Q: The target is a phosphohistidine phosphatase from Corynebacterium, or possibly one domain of it: MTHRLVIMRHAKSSWKEPLPDHQRPLNKRGRRDGRAAGEWLAAHVGTVDRVLSSTSTRTRLTWERVEAGGGSAAQVTFHDALYGGSTEDFLRLLHTLPESVGTALVLAHWPGVEEAVRELAPRDDNPGWTGIDTKFPTSAIALLDVPGTWADLTPGGARLLDYVVPRG

The starting binder is a nanobody: QVQLVESGGGLVQPGGRLRLSCAASGFNVNAHHSQWYRQSPGTERELVAAITDDKLVLDYGDSVKGRFTISRDNAKTTVYLEMNSLKPEDTATYYCSAGHKNDLYWGRGTQVTVSS

Computed backbone of the complex, before any changes:
Amino acid sequence: MTHRLVIMRHAKSSWKEPLPDHQRPLNKRGRRDGRAAGEWLAAHVGTVDRVLSSTSTRTRLTWERVEAGGGSAAQVTFHDALYGGSTEDFLRLLHTLPESVGTALVLAHWPGVEEAVRELAPRDDNPGWTGIDTKFPTSAIALLDVPGTWADLTPGGARLLDYVVPRG
Amino acid sequence: QVQLVESGGGLVQPGGRLRLSCAASGFNVNAHHSQWYRQSPGTERELVAAITDDKLVLDYGDSVKGRFTISRDNAKTTVYLEMNSLKPEDTATYYCSAGHKNDLYWGRGTQVTVSS
Repeated sequence: MTHRLVIMRHAKSSWKEPLPDHQRPLNKRGRRDGRAAGEWLAAHVGTVDRVLSSTSTRTRLTWERVEAGGGSAAQVTFHDALYGGSTEDFLRLLHTLPESVGTALVLAHWPGVEEAVRELAPRDDNPGWTGIDTKFPTSAIALLDVPGTWADLTPGGARLLDYVVPRG
Repeated sequence: QVQLVESGGGLVQPGGRLRLSCAASGFNVNAHHSQWYRQSPGTERELVAAITDDKLVLDYGDSVKGRFTISRDNAKTTVYLEMNSLKPEDTATYYCSAGHKNDLYWGRGTQVTVSS
């Protein structure tokens, strides 16, 4: 049995209002890009079985914009461990997923999202690696194949399928 | 407990340059992000520049892009604002701020006056 893992960085946040970091919302570009990410997910991934999101305002708002673009999920849950989380934090959550979850999406922050992609997927000749090496910007999406179970997912156990930076 | 102190403000002619410093002291001085804001009497406070603690995210207000540069020292205790090609419209009190997960801190401000 195989699974898909989407790793996504939140859309561009605002500095307009002076706020604690956890509370910063999206800016106008982030709202457009979040919608564009939703369009891409709808066209290339379909309904996500489970979204695991950071609790921050900007990740919550990013998912709202993804929905506005046609992205959808069967279930969305929010986790403080994904606010500044490491690959270990991502794996701890992913290990809890029922195997009936075919596609999971982690919506979180840089650098953790880039580190997780690099640690989970070995480098190969997929052209997406050139994009990742250049930049992992806001709204970027990495799609990974997970050929084993969620419970057994370890570093090196996934494979990069695609990398895209939607822009609205 | 966290204290932010701005310095480097003053009077300068149009076209001149200044460098503002924001020194942080106290425990937990490493913020997730630091910013410069400015405010003139009778106006709303506006973003000048923002930088994250890893220096990888830099942002600028539209009115200062290409003229101002935000930076941090390697010890991450001081944040700088290099201001070039100053205009009378840049006259304001400049405040630094530092944001943690659930907390936001401010300095007292430093005055910059660009006199034609």

How does it sit?

A: Mostly along the target's loop from Trp15 to Pro20. All structures and effects on binding here come from a prediction model, not a laboratory experiment. Numbering is sequential along each chain, not by an antibody scheme.

The binder's His33, Gln35, Leu47, Ala50, Thr52 and Asp59 surround target Trp15, whose backbone hydrogen-bonds to binder Tyr37. Binder Tyr37, Leu104 and Trp106 cover target Pro18. CDR3 pairs backbone to backbone with the target's helical Asp21 and His22, while binder Leu56 leans on target Trp110.

Q: Binder His33, in CDR1, rests against target Trp15 and Asp21 and hydrogen-bonds to the latter. What does H33N do?

A: The mutant scores far below the start, and the model cannot place it reliably. Asparagine can hydrogen-bond, but probably lacks the reach and flat ring to serve both partners.

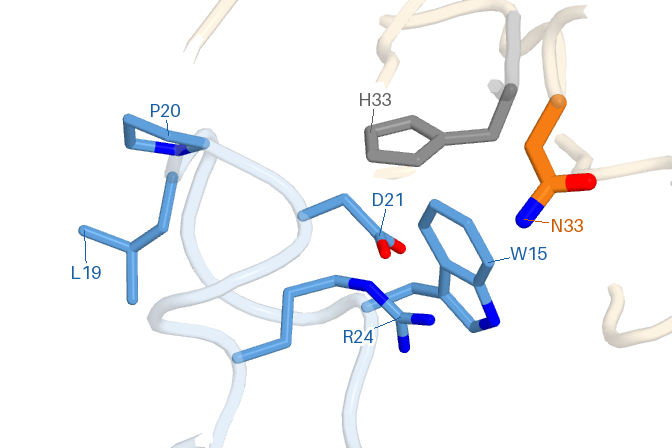
H33N near target Trp15 and Asp21, with the old side chain gray, the new one orange and target residues blue. Throughout, dashed lines are the polar contacts of just the one model drawn; the description keeps to bonds found in a majority of the models.

Q: Binder Val57, in CDR2, only grazes Arg9 on a target strand. What about V57E?

A: It is predicted to improve binding, and this mutant becomes the incumbent, the best design so far. Glu57 forms a salt bridge with Arg9, so the gain likely comes from offering that positive charge a partner.

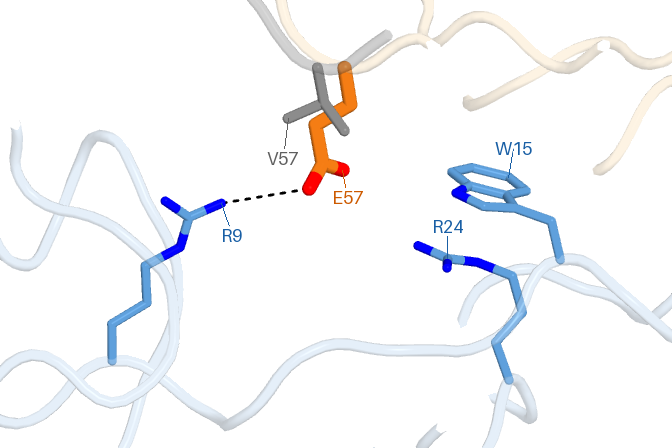
V57E with target Arg9, Trp15 and Arg24.

Q: In CDR2, Thr52 touches target Trp15 and Leu56 touches target Trp110. How do T52I and L56Y fare together?

A: They score below the incumbent. Both new residues keep those partners, and binder Asp53 now meets Trp110 too. The added bulk may fit less comfortably, but neither swap can be singled out.

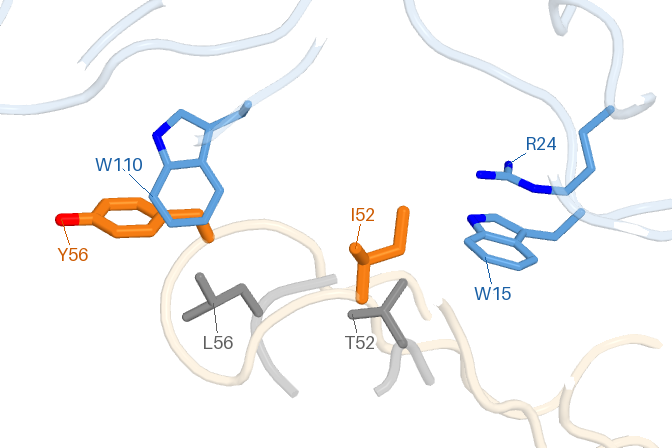
T52I and L56Y with target Trp15 and Trp110.

Q: What if T52W, at that same Trp15 contact, comes with N102Q, where the CDR3 asparagine brushes target Pro20 and His22?

A: The pair is predicted to be very harmful, and no dependable pose emerges. Tryptophan could crowd Trp15, though this mutant cannot separate the two effects.

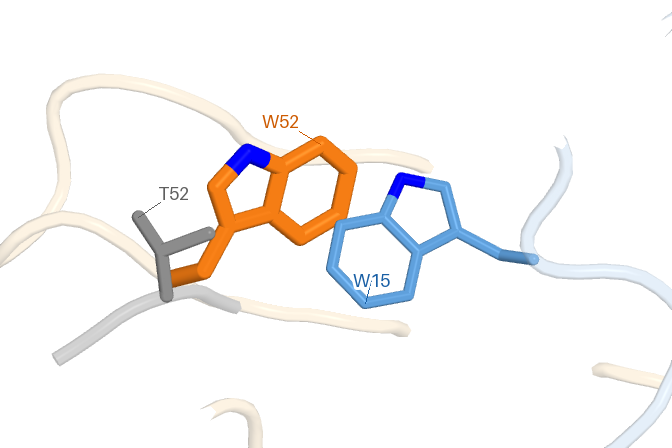
T52W, laid onto the earlier design's pose, beside target Trp15.

Q: Leu104, in CDR3, lies across target Pro18, Leu19 and Pro20. How does L104M compare?

A: It scores below the incumbent. Methionine covers the same residues, but binder His32 loses target Asp21 and binder Thr52 loses target Trp15. Branched leucine may seat the binder more firmly than a flexible chain does.

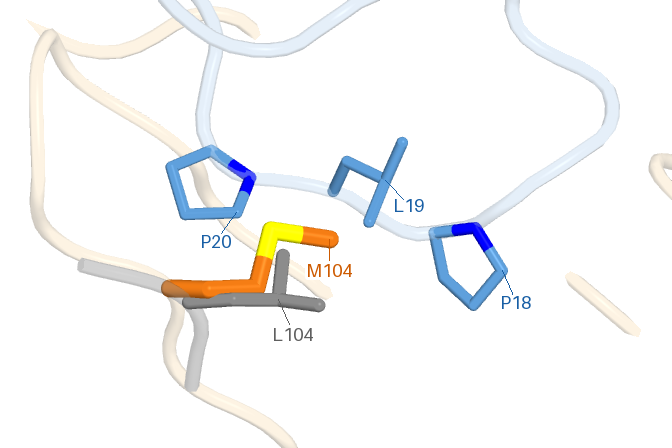
L104M against target Pro18, Leu19 and Pro20.

Q: Asp59, in CDR2, sits against target Trp15, and Asp103, in CDR3, skims target Pro20. What comes of D59R with D103I?

A: Predicted binding is severely impaired, and the binder's position becomes uncertain. Arginine adds length and positive charge near a basic part of the target, which may be unwelcome, but either swap could be responsible.

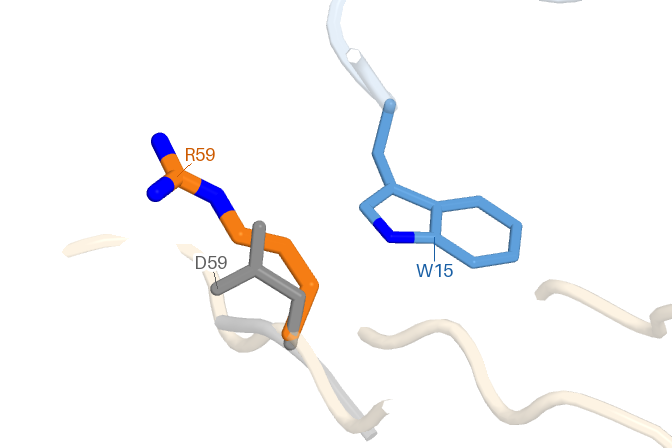
D59R beside target Trp15.

Q: And N102Q alone, given Asn102's faint contact with target Pro20 and His22?

A: That mutant scores far below the incumbent. Gln102 still grazes both, plus target Gln23, while binder Glu57 loses its salt bridge. The local contacts hardly explain so large a drop; perhaps asparagine helps shape CDR3. The earlier double mutant's fall therefore need not have come from T52W.

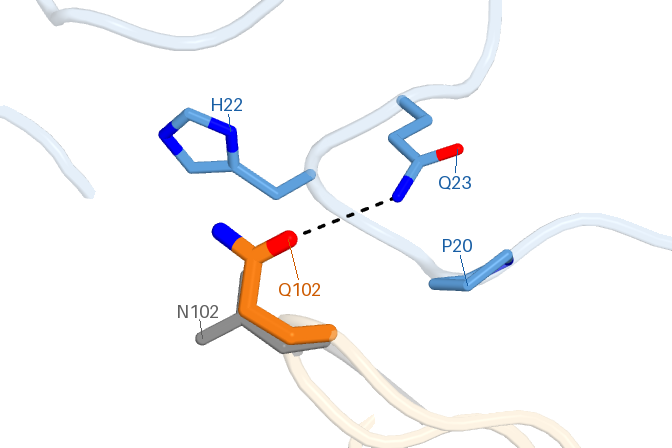
N102Q near target Pro20, His22 and Gln23.

Q: Glu57 pairs with target Arg9. What happens with E57Y?

A: The swap is predicted to be strongly harmful. Tyrosine hydrogen-bonds to target Lys12 instead, while binder His32 slips off Asp21 and binder Asp59 off Trp15. A neutral ring seems a poor substitute for an acid here.

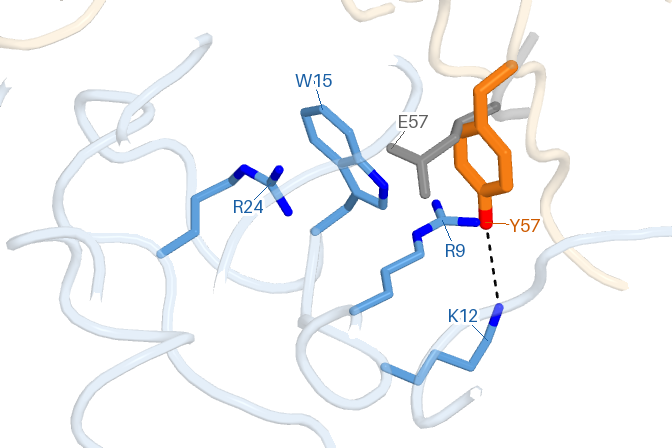
E57Y among target Arg9, Lys12, Trp15 and Arg24.

Q: Ala50, in CDR2, touches target Trp15, and Leu56 rests on target Trp110. What about A50V plus L56V?

A: Together they are predicted to be harmless, scoring about level with the incumbent, which stays. The valines keep those partners, although binder Gln35 and Asp59 lose Trp15 and the Glu57 salt bridge disappears. The contacts do not explain why these losses cost so little.

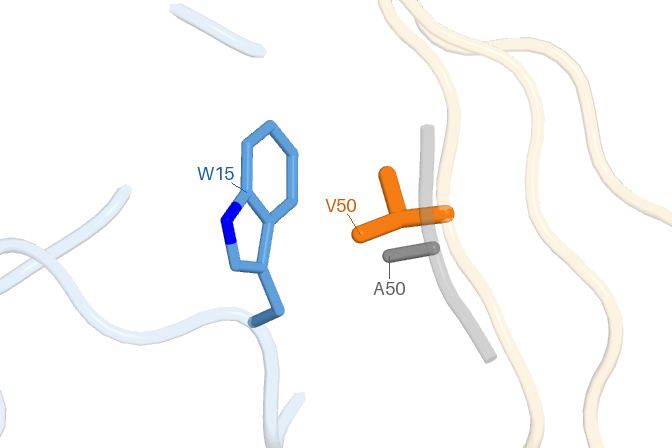
A50V beside target Trp15.

Q: Lys101, in CDR3, lies against target His22 and Tyr83 and makes a backbone hydrogen bond with His22. How does K101M do?

A: It scores far below the incumbent. Methionine retains all of that, and binder His33 even gains a hydrogen bond to the backbone of target Asp21. The missing positive charge may matter, since target Asp80 is nearby, but no salt bridge is seen to support that idea.

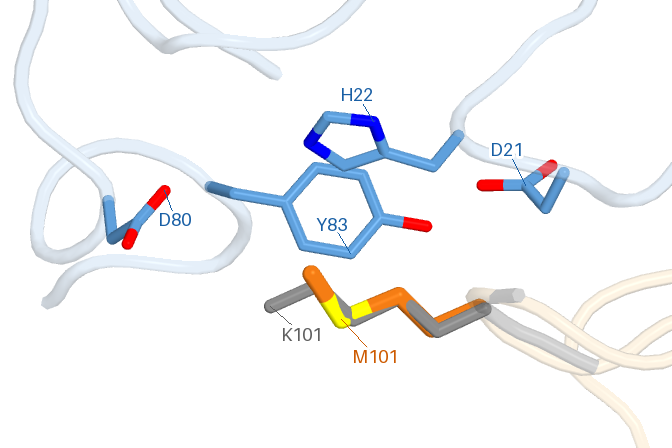
K101M with target Asp21, His22, Asp80 and Tyr83.

Q: Neither Val29 in CDR1 nor Gly99 in CDR3 has a lasting contact with the target. What do V29F and G99S do?

A: They are predicted to improve binding greatly, and this mutant takes over as incumbent. Phe29 still makes no consistent contact, Ser99 lightly touches target Trp15, Leu19, Pro20 and Asp21, and binder His32 lets go of Asp21. Serine might fill a small gap or stiffen CDR3, and phenylalanine might brace CDR1 from within; the credit cannot be divided.

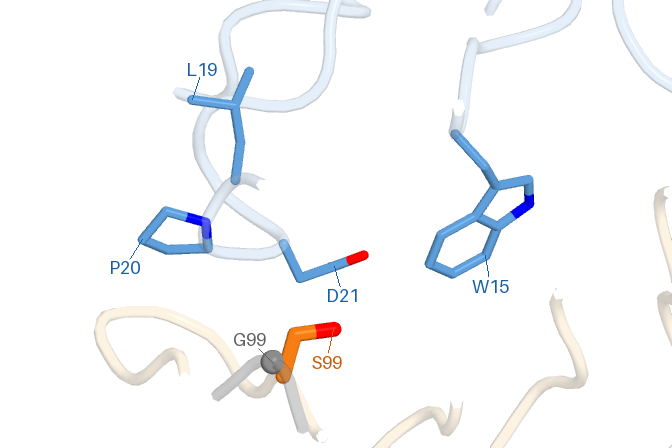
G99S near target Trp15, Leu19, Pro20 and Asp21.

Q: Asp59 still borders target Trp15. What is the effect of D59Y?

A: Predicted binding is impaired. Tyrosine also lies against Trp15, so the contacts offer little explanation. A short acid may suit this spot better than a large side chain, which would also fit the mutant carrying D59R.

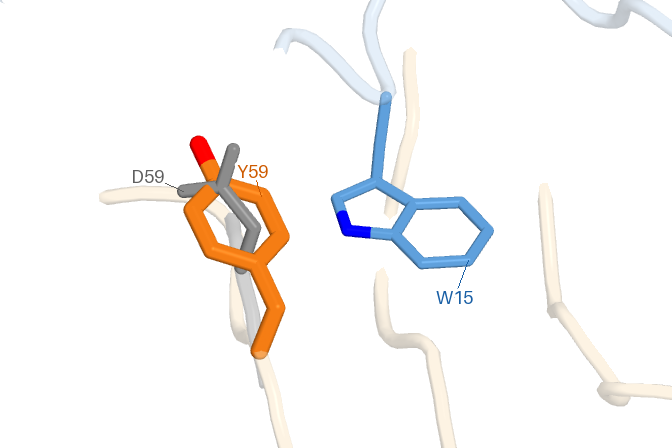
D59Y beside target Trp15.

Q: In this incumbent, Glu57 only brushes target Arg9, Lys12 and Trp15. How about E57W?

A: The mutant scores far below it. Tryptophan settles against target Lys135 instead. Together with the tyrosine result, this suggests that the basic neighborhood prefers an acid to an aromatic ring, even without a steady salt bridge.

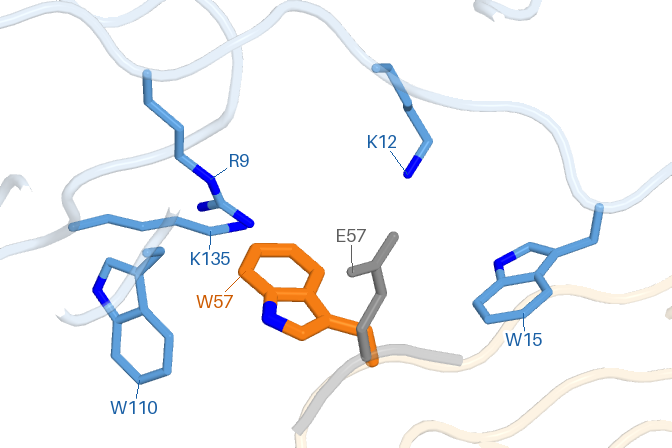
E57W with target Arg9, Lys12, Trp15, Trp110 and Lys135.

Q: What does L104Y do to leucine's seat on target Pro18, Leu19 and Pro20?

A: It is predicted to be very harmful. Tyrosine touches the same stretch, but binder His100 loses its backbone bond to target Asp21, and Lys101 no longer presses on target His22. The ring probably pushes CDR3 out of place; as with methionine, keeping the same neighbors is not enough.

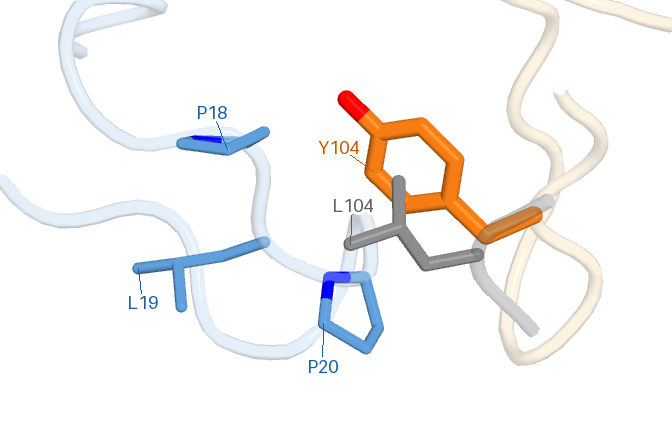
L104Y against target Pro18, Leu19 and Pro20.

Q: Ala50 meets target Trp15, while Ser99 grazes Trp15, Leu19, Pro20 and Asp21. What follows from A50K and S99N?

A: The pair scores far below the incumbent. Lys50 stays on Trp15, and Asn99 touches Asp21 and hydrogen-bonds to the backbone of Leu19. However, binder His33 and His100 lose their hydrogen bonds to Asp21, and Asp59 leaves Trp15. Either larger residue could be crowding the center of the interface.

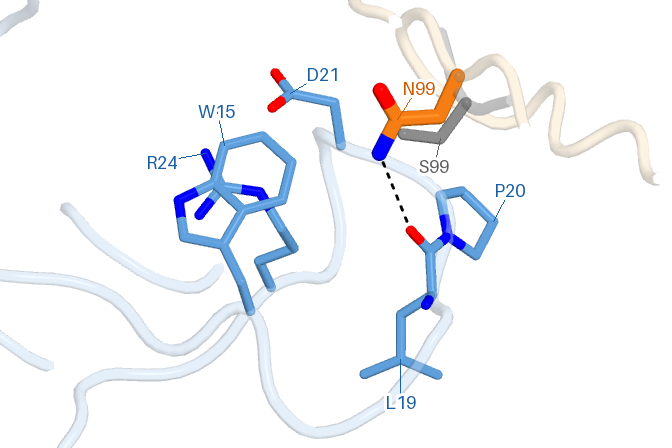
S99N near target Trp15, Leu19, Pro20 and Asp21.

Q: In CDR3, His100 bonds backbone to backbone with target Asp21, and Asp103 skims target Pro20. How do H100G and D103V fare?

A: They are predicted to be helpful, making this mutant the incumbent. Gly100 keeps the bond, which needs no side chain, and Val103 still just skims Pro20. With the contacts unchanged, the cause is unclear: glycine may relax the loop, or valine may suit the nonpolar proline better.

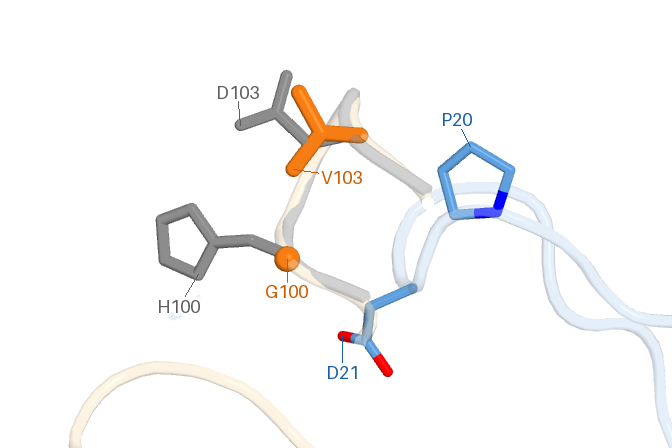
H100G and D103V with target Pro20 and Asp21.

Q: Which design is best overall?

A: That last mutant, which carries V29F, V57E, G99S, H100G and D103V. It scores far above the start and has a confidently modelled interface, including the salt bridge from Glu57 to target Arg9.

Its sequence is: QVQLVESGGGLVQPGGRLRLSCAASGFNFNAHHSQWYRQSPGTERELVAAITDDKLELDYGDSVKGRFTISRDNAKTTVYLEMNSLKPEDTATYYCSASGKNVLYWGRGTQVTVSS

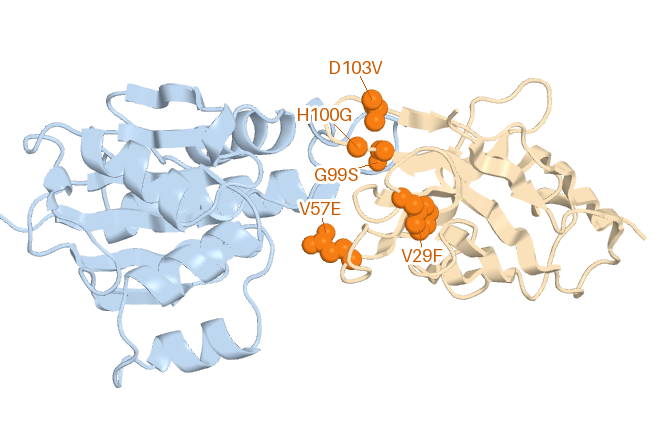
The final complex, with the target pale blue, the binder pale orange and side chains that differ from the start as orange spheres.

Q: What does this target want from a binder?

A: The predictions favor a close fit around target Trp15, with histidine at binder position 33 also bonding to Asp21, and modest side chains at 50, 52 and 59. They favor leucine at 104 over the Pro18 to Pro20 stretch, supported by framework Tyr37 and Trp106, an aliphatic residue at 56 against Trp110, and glutamate at 57 facing Arg9.

In CDR3, they favor intact backbone bonds to target Asp21 and His22, lysine at 101 and asparagine at 102. Phe29 with Ser99, and Gly100 with Val103, are supported only as pairs. They disfavor aromatic rings at 57, 59 and 104, methionine at 101 or 104, and new contacts gained at the expense of the hydrogen bonds to Asp21.